The starting design is an antibody Fv modelled against a bacterial toxin of the RelE/ParE family, from a type II toxin-antitoxin system.

Target: MDIVIESTSGFEKDLDQLGKDDKAITVKKINDCASLFPTQKKHVYRKLHRFPLLSGLNGYESSLYTLKVSQKLRVILAINEDPIFGQVIFTLFRVVKCDDLAKTYQSIAKSLYQEISHHHDREIAQLS

Starting design: VH: EVQLVESGAEVKKPGSSVKVSCKASGDEFKYHLMSWVRQAPGQGLEWMGGIIAVFGGTNYAQKFQGRVTITADESTSTAYMELSSLRSEDTAVYYCARGGSLGVRHRHGGTTMDVWGQGTTVTVSS VL: QSALTQPASVSGSLGQSVTISCTGSSSNIGGGYIVSWYQQHPGKAPNLMIYDSNWGSGVSNRFSGSKSGNTASLTISGLQAEDEADYYCSSYDSSIGEVFGGGTKLTVL

Modelled complex:
Amino acid sequence: MDIVIESTSGFEKDLDQLGKDDKAITVKKINDCASLFPTQKKHVYRKLHRFPLLSGLNGYESSLYTLKVSQKLRVILAINEDPIFGQVIFTLFRVVKCDDLAKTYQSIAKSLYQEISHHHDREIAQLS
Amino acid sequence: EVQLVESGAEVKKPGSSVKVSCKASGDEFKYHLMSWVRQAPGQGLEWMGGIIAVFGGTNYAQKFQGRVTITADESTSTAYMELSSLRSEDTAVYYCARGGSLGVRHRHGGTTMDVWGQGTTVTVSS
Amino acid sequence: QSALTQPASVSGSLGQSVTISCTGSSSNIGGGYIVSWYQQHPGKAPNLMIYDSNWGSGVSNRFSGSKSGNTASLTISGLQAEDEADYYCSSYDSSIGEVFGGGTKLTVL
């Protein structure tokens, strides 16, 4: 099982704006989760939190998580256990202050899930 | 709304290569699995391989391993499939299809192909 | 030779229901992997109709999907002339990757 960690430009921008100590602990917490994942997957998932979505995903489920890095900082990341590629992919979206977490999470979720969450429900409503 | 637009039809000689493009309109190309599926005349659908554009990670069906190369250009929202050492059996319509997004999964694993290109006819004849 | 077996053809009269089967193994459908159904009209690209029991975009609820063990089923109720098409199931196979069934031609009588 290969773990791939990828950063979005938004994560890189956020990371660059952190102070040296906050940057270091953010990177360490992410790497700790990735290193544990092959042998302690359930433990890693127990450290992660998902927010309720504003709309359903039409039979899919969210794999967009938050990770506590410090008292003040949270990372928003996706974890895809991808059977097609035989990899586990960690996608780092943002690192934000706790006060900004819910808003930022929902913004990312809206961007990622917009087409999924609207297809069936909207079409059914129009037909009725 | 996402649309996938493929490059035009091609006529090729055996032993040559073909490269088909697939351009996504809309804004959600880079975080999706993009697949290539072909269909020979009168035959069924056959998965060739796929790519996650933002990371460049690929997987190929065993039948095509060594002959197929799938790439993506995130800046132009375009995926490419190149098939080499063409044979007459490679005459087919080649579709690109958009699969699942990063940050989402089916509860039981796997993915779906929810948007398809119009298809590119490749004819291999001597 | 497909890992997923479909009947070559099925038929039904206008207004009736038909069911198309898709049988795999423990390495795909039986392993619990999602099963998708695609409709393809002549000369057109496939269109996602069903994934497990969920609908693709704009798909009528006359289409329904189910699965049990190694077998998935697509049921089309209230058959209409435009339902005449080829139908393909697909799933992930742990040994092969993404696989498609051989396809089923639906004729509406």

Residues are numbered sequentially along each chain, without an antibody numbering scheme. CDR-H3 lies along target Tyr60, Glu61 and Ser63, making hydrogen bonds through its backbone. Both binder chains gather around a target loop bearing Pro83, Ile84 and Phe85, while CDR-H2 reaches the target's strands and the light chain also meets target Asn58. All structures here are computed, and every statement about binding rests on a prediction for the interface, with nothing measured.

## Light-chain Y51T

Light-chain Tyr51, a framework residue, rests against target Asn58 and Tyr60 and hydrogen-bonds to the side chain and backbone of that asparagine. The Y51T variant scores far below the starting design. It yields no reliable binding pose, so its contacts cannot be read. Threonine is probably too short to cover the surface that the aromatic ring does.

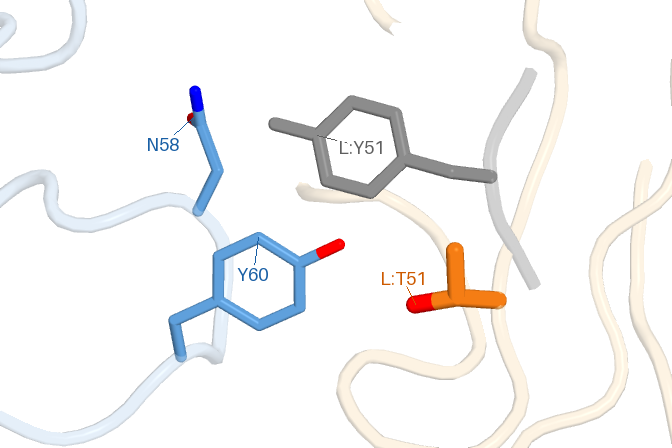
Light-chain Y51T beside target Asn58 and Tyr60, with the old side chain in gray, the new one in orange and target residues in blue. Only one of the repeated predictions is pictured each time, with dashes for its possible hydrogen bonds; the text counts only contacts that most of the models share.

## Heavy-chain G57L

G57L adds a side chain in CDR-H2, where heavy-chain Gly57 only grazes target Phe85. The substitution is predicted to be advantageous, and this variant becomes the best design so far. The leucine settles against target Ile89, which heavy-chain Phe55 no longer touches. The benefit plausibly comes from covering more of a hydrophobic strand surface.

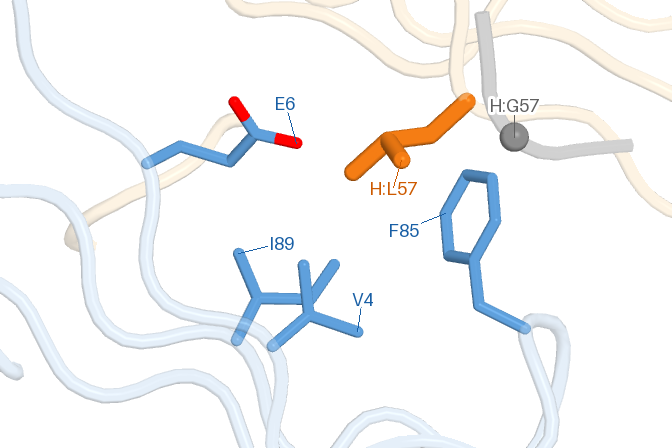
Heavy-chain G57L with target Val4, Glu6, Phe85 and Ile89.

## Heavy-chain T58L

The neighbouring heavy-chain Thr58 also has only a marginal contact with target Phe85. T58L is predicted to be severely damaging relative to the best design so far, and threonine stays. No dependable pose emerges, and so faint a contact does not explain the drop. Threonine may instead support the local conformation of the binder.

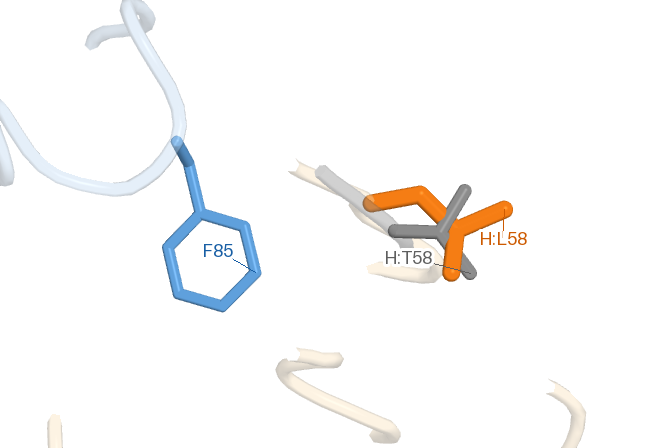
Heavy-chain T58L laid onto the earlier design's pose, near target Phe85.

## Light-chain E98Y

In CDR-L3, light-chain Glu98 lies against target Ile84. With E98Y, the variant scores far above the best design so far and takes its place.

Tyrosine keeps the same partner, and an aromatic ring likely suits that hydrophobic side chain better than a carboxylate, which is costly to strip of water. Shifts elsewhere may contribute: heavy-chain Asn59 meets target Gly86, the backbone of heavy-chain Gly110 hydrogen-bonds to target Asp82, and light-chain Tyr51 picks up packing with target Asn58. Light-chain Tyr92 loses its hydrogen bond to the backbone of target Pro83.

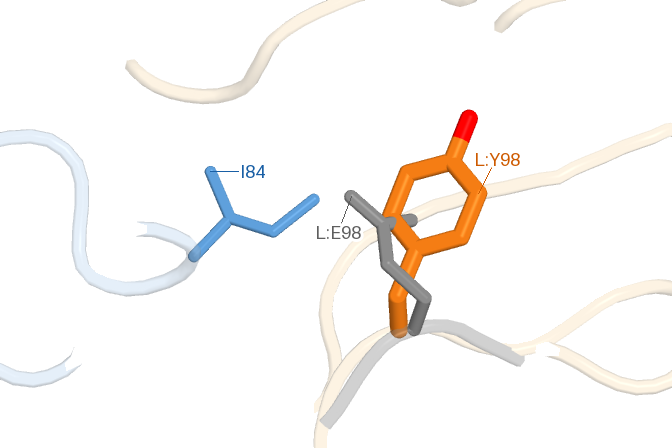
Light-chain E98Y next to target Ile84.

## Heavy-chain E28T

E28T removes a negative charge from CDR-H1, where heavy-chain Glu28 touches Glu115 on a target helix. It is predicted to be tolerated, with no clear gain, and is not carried forward. Threonine keeps the contact and adds a hydrogen bond to the same glutamate, while light-chain Ser57 parts from target His119. These changes may offset each other.

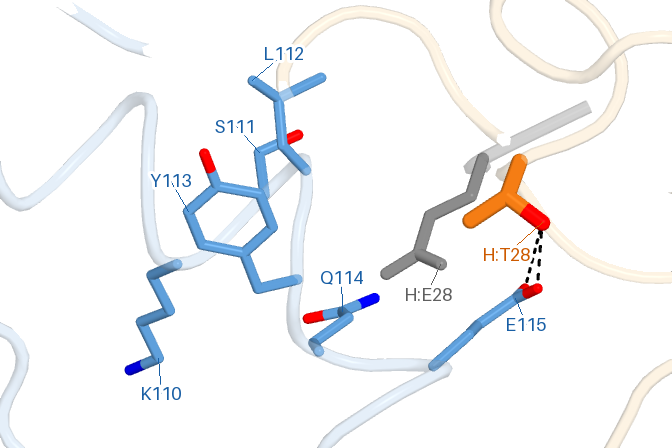
Heavy-chain E28T beside the target stretch from Lys110 to Glu115.

## Heavy-chain L102P

Heavy-chain Leu102 in CDR-H3 nestles against target Asn80 and Ile89. L102P scores far below the best design so far and is dropped. The variant cannot be placed on the target with confidence. Proline has less reach than leucine and restricts the backbone, so it may both remove packing and distort the adjoining hydrogen-bonded segment.

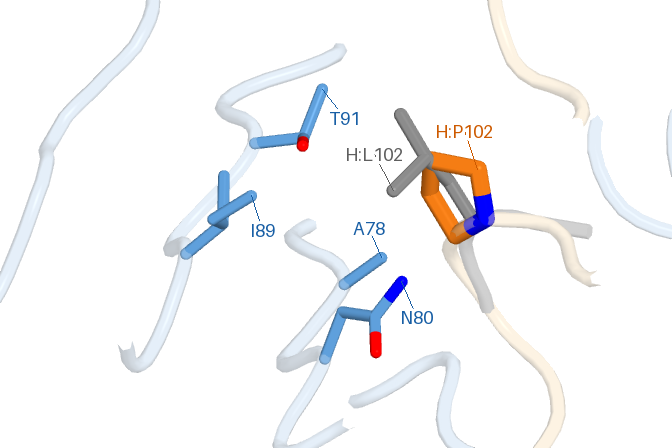
Heavy-chain L102P with target Ala78, Asn80, Ile89 and Thr91.

## Heavy-chain L33V

L33V shortens heavy-chain Leu33, a CDR-H1 residue in contact with target Ile84 and Phe85. The change is predicted to be strongly damaging, so leucine remains. Valine loses both contacts and merely brushes target Asp82. Being hydrophobic is apparently insufficient here, because the side chain must also span the distance to its partners.

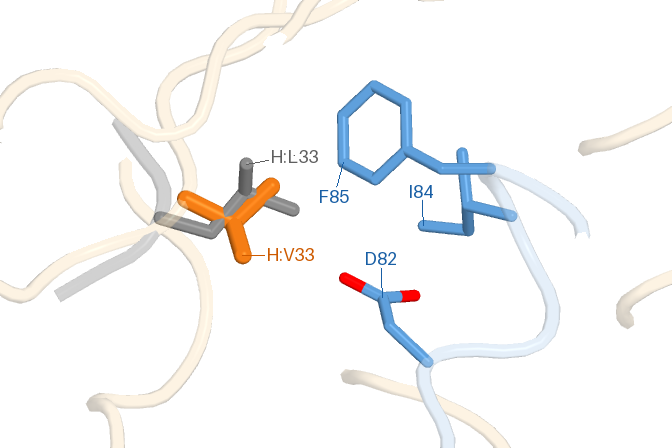
Heavy-chain L33V near target Asp82, Ile84 and Phe85.

## Heavy-chain V104L

Heavy-chain Val104 sits among target Tyr60, Tyr113 and Ile116, and its backbone hydrogen-bonds to target Ser63 and Asn80. V104L scores about level with the best design so far, which keeps valine. Leucine preserves all these interactions, although light-chain Tyr33 loses touch with target Pro83. The pocket seems to accept an extra carbon without rewarding it.

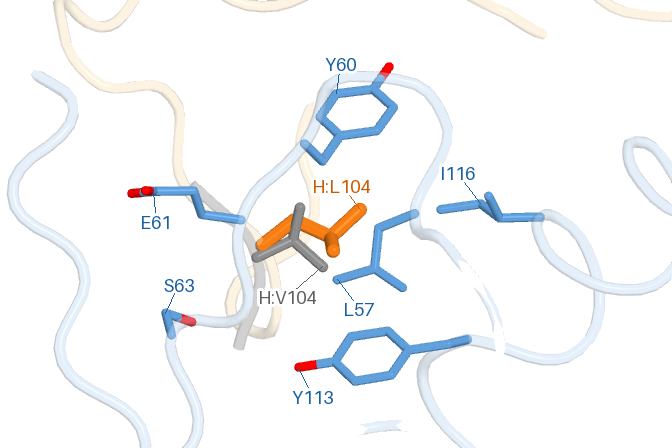
Heavy-chain V104L among target residues including Tyr60, Ser63, Tyr113 and Ile116.

## Heavy-chain R107L

Heavy-chain Arg107 forms a salt bridge with target Glu61 in the starting design but scarcely reaches it in the best design so far. R107L is predicted to be highly damaging and is set aside. Leucine finds no consistent partner on the target, and heavy-chain Leu102 loses contact with target Ile89. The direct contacts hardly account for so large an effect. Arginine may provide longer-range attraction to the glutamate or help maintain the shape of CDR-H3.

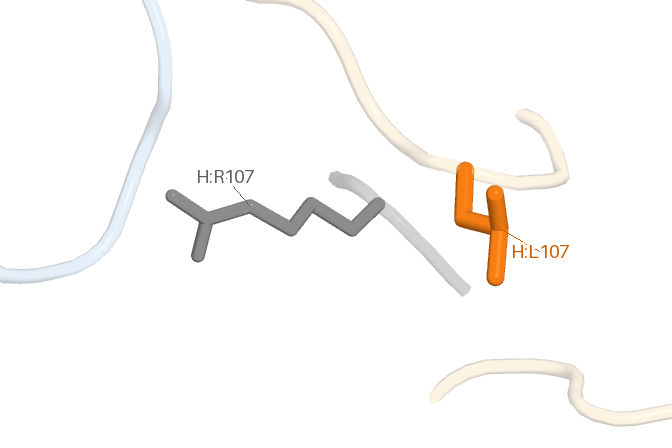
Heavy-chain R107L, with the old binder laid onto the new pose and no target residue near enough to draw.

## Heavy-chain F55L

The ring of heavy-chain Phe55 lies across Glu6 and Thr91 on the target's strands. F55L puts the variant far below the best design so far and is not kept. Leucine touches target Glu6 and Ile89 but leaves Thr91. Heavy-chain Asn59, Leu102 and Thr111 also lose their respective contacts with target Gly86, Ile89 and Ile84, suggesting that the broad, flat ring helps seat the surrounding loops.

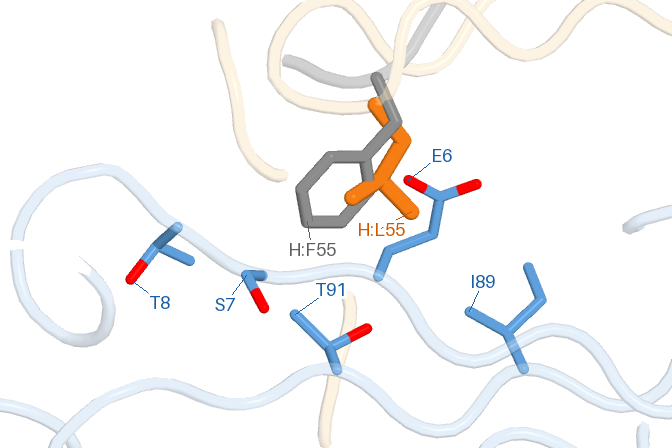
Heavy-chain F55L with target Glu6, Ser7, Thr8, Ile89 and Thr91.

## Heavy-chain T112P

Heavy-chain Thr112 in CDR-H3 hydrogen-bonds to target Tyr60 through both its side chain and its backbone. T112P is predicted to be advantageous and joins heavy-chain G57L and light-chain E98Y in the best design so far.

Proline gives up those bonds and only skims the tyrosine. However, heavy-chain Thr111 now leans on target Tyr60 and hydrogen-bonds to target Asp82, while both it and heavy-chain Trp47 leave target Ile84. Proline may hold the loop in a shape that lets its neighbour fit better, outweighing the lost bonds.

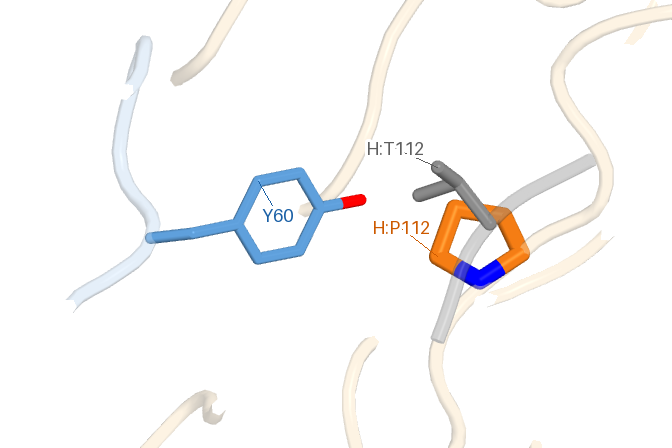
Heavy-chain T112P beside target Tyr60.

## Light-chain S57H

S57H enlarges light-chain Ser57 in CDR-L2, which touches target His119. The prediction is essentially unchanged, and serine is retained. Histidine meets the same helix residue and gains no other partner, so its added bulk appears to offer little.

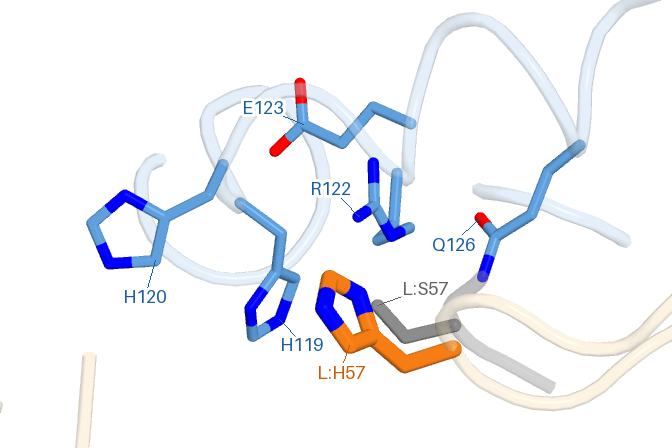
Light-chain S57H near target His119, His120, Arg122, Glu123 and Gln126.

## Light-chain W55R

Light-chain Trp55 hydrogen-bonds to target Asn58 through its backbone. W55R is predicted to be tolerated but does not displace the best design so far. Arginine makes the same bond. Because the interaction uses main-chain atoms, it probably depends little on the side chain.

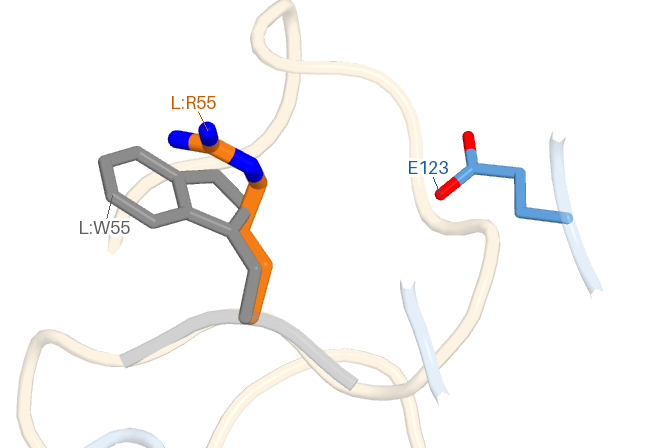
Light-chain W55R with target Glu123.

## Light-chain Y51F

Y51F removes the hydroxyl from light-chain Tyr51, which at this stage hydrogen-bonds to target Asn58 and rests on target Tyr60. The variant scores about the same as the best design so far, and tyrosine stays. Phenylalanine loses the hydrogen bonds but lies against both residues. Set beside the steep fall with threonine, this suggests that the ring matters more than the hydroxyl.

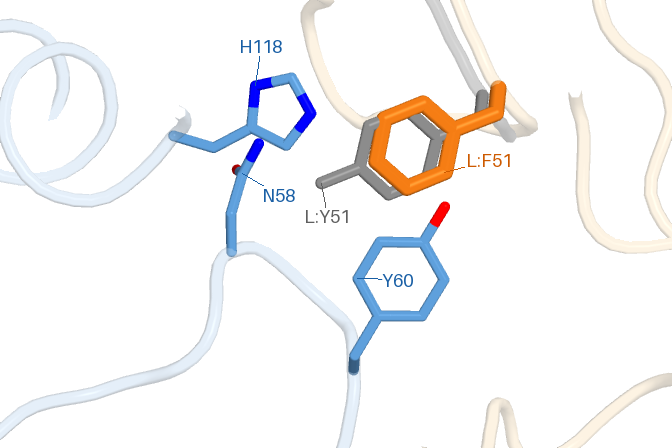
Light-chain Y51F beside target Asn58, Tyr60 and His118.

## Heavy-chain F55K

Heavy-chain Phe55 now covers target Glu6, Ser7 and Thr91, and F55K places a positive charge near that glutamate. The variant scores far below the best design so far and is discarded.

Lysine contacts target Val4 and Glu6 and hydrogen-bonds to the backbone of target Ile5, but forms no salt bridge. Heavy-chain Tyr31, Trp47 and Val54 gain contacts, whereas heavy-chain Gly103 loses its hydrogen bond to target Asn80 and heavy-chain His106 leaves target Tyr60. As with leucine, the likely cost is the loss of an aromatic face over target Thr91, together with a shift in CDR-H3.

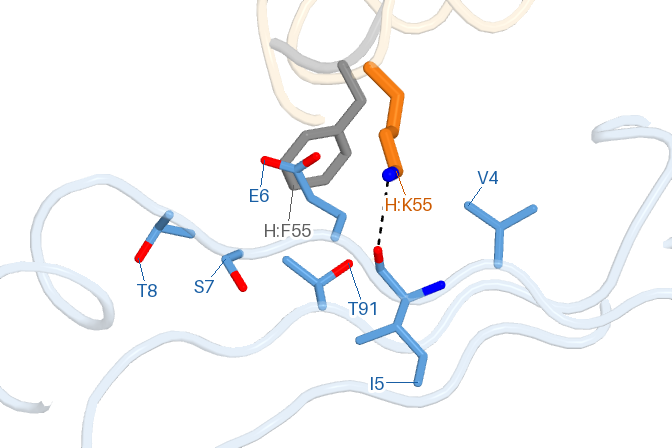
Heavy-chain F55K with target Val4 through Thr8, and Thr91.

## What the predictions favor

The best design overall combines heavy-chain G57L+T112P with light-chain E98Y. It scores far above the starting design, and its interface is predicted with confidence.

Final design: VH: EVQLVESGAEVKKPGSSVKVSCKASGDEFKYHLMSWVRQAPGQGLEWMGGIIAVFGLTNYAQKFQGRVTITADESTSTAYMELSSLRSEDTAVYYCARGGSLGVRHRHGGTPMDVWGQGTTVTVSS VL: QSALTQPASVSGSLGQSVTISCTGSSSNIGGGYIVSWYQQHPGKAPNLMIYDSNWGSGVSNRFSGSKSGNTASLTISGLQAEDEADYYCSSYDSSIGYVFGGGTKLTVL

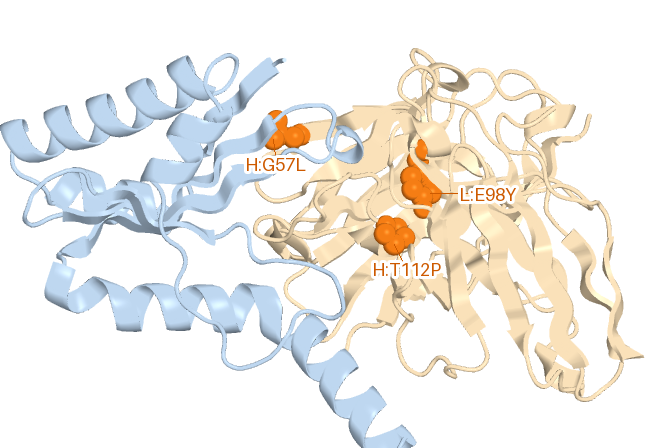
The whole final complex, with the target in pale blue, the binder in pale orange and side chains that differ from the start as orange spheres.

Around target Ile84 and Phe85, the predictions favor hydrophobic side chains with enough reach: leucine at heavy-chain 33 and tyrosine at light-chain 98. Over the strands bearing target Glu6, Ile89 and Thr91, they favor an aromatic ring at heavy-chain 55 and leucine at heavy-chain 57. Target Asn58 and Tyr60 call for another ring at light-chain 51, with or without a hydroxyl.

CDR-H3 supplies backbone hydrogen bonds to target Glu61, Ser63 and Asn80, and a salt bridge from heavy-chain Arg105 to that glutamate. Within this heavy-chain loop, the predictions favor leucine at 102, valine or leucine at 104, arginine at 107 and proline at 112. There appears to be more freedom at heavy-chain 28 and light-chain 55 and 57.

The changes to avoid, by these predictions, are removing the ring at heavy-chain 55 or light-chain 51, shortening heavy-chain Leu33, placing proline at heavy-chain 102, and putting leucine at heavy-chain 58 or 107, even though those last two positions make little direct contact with the target.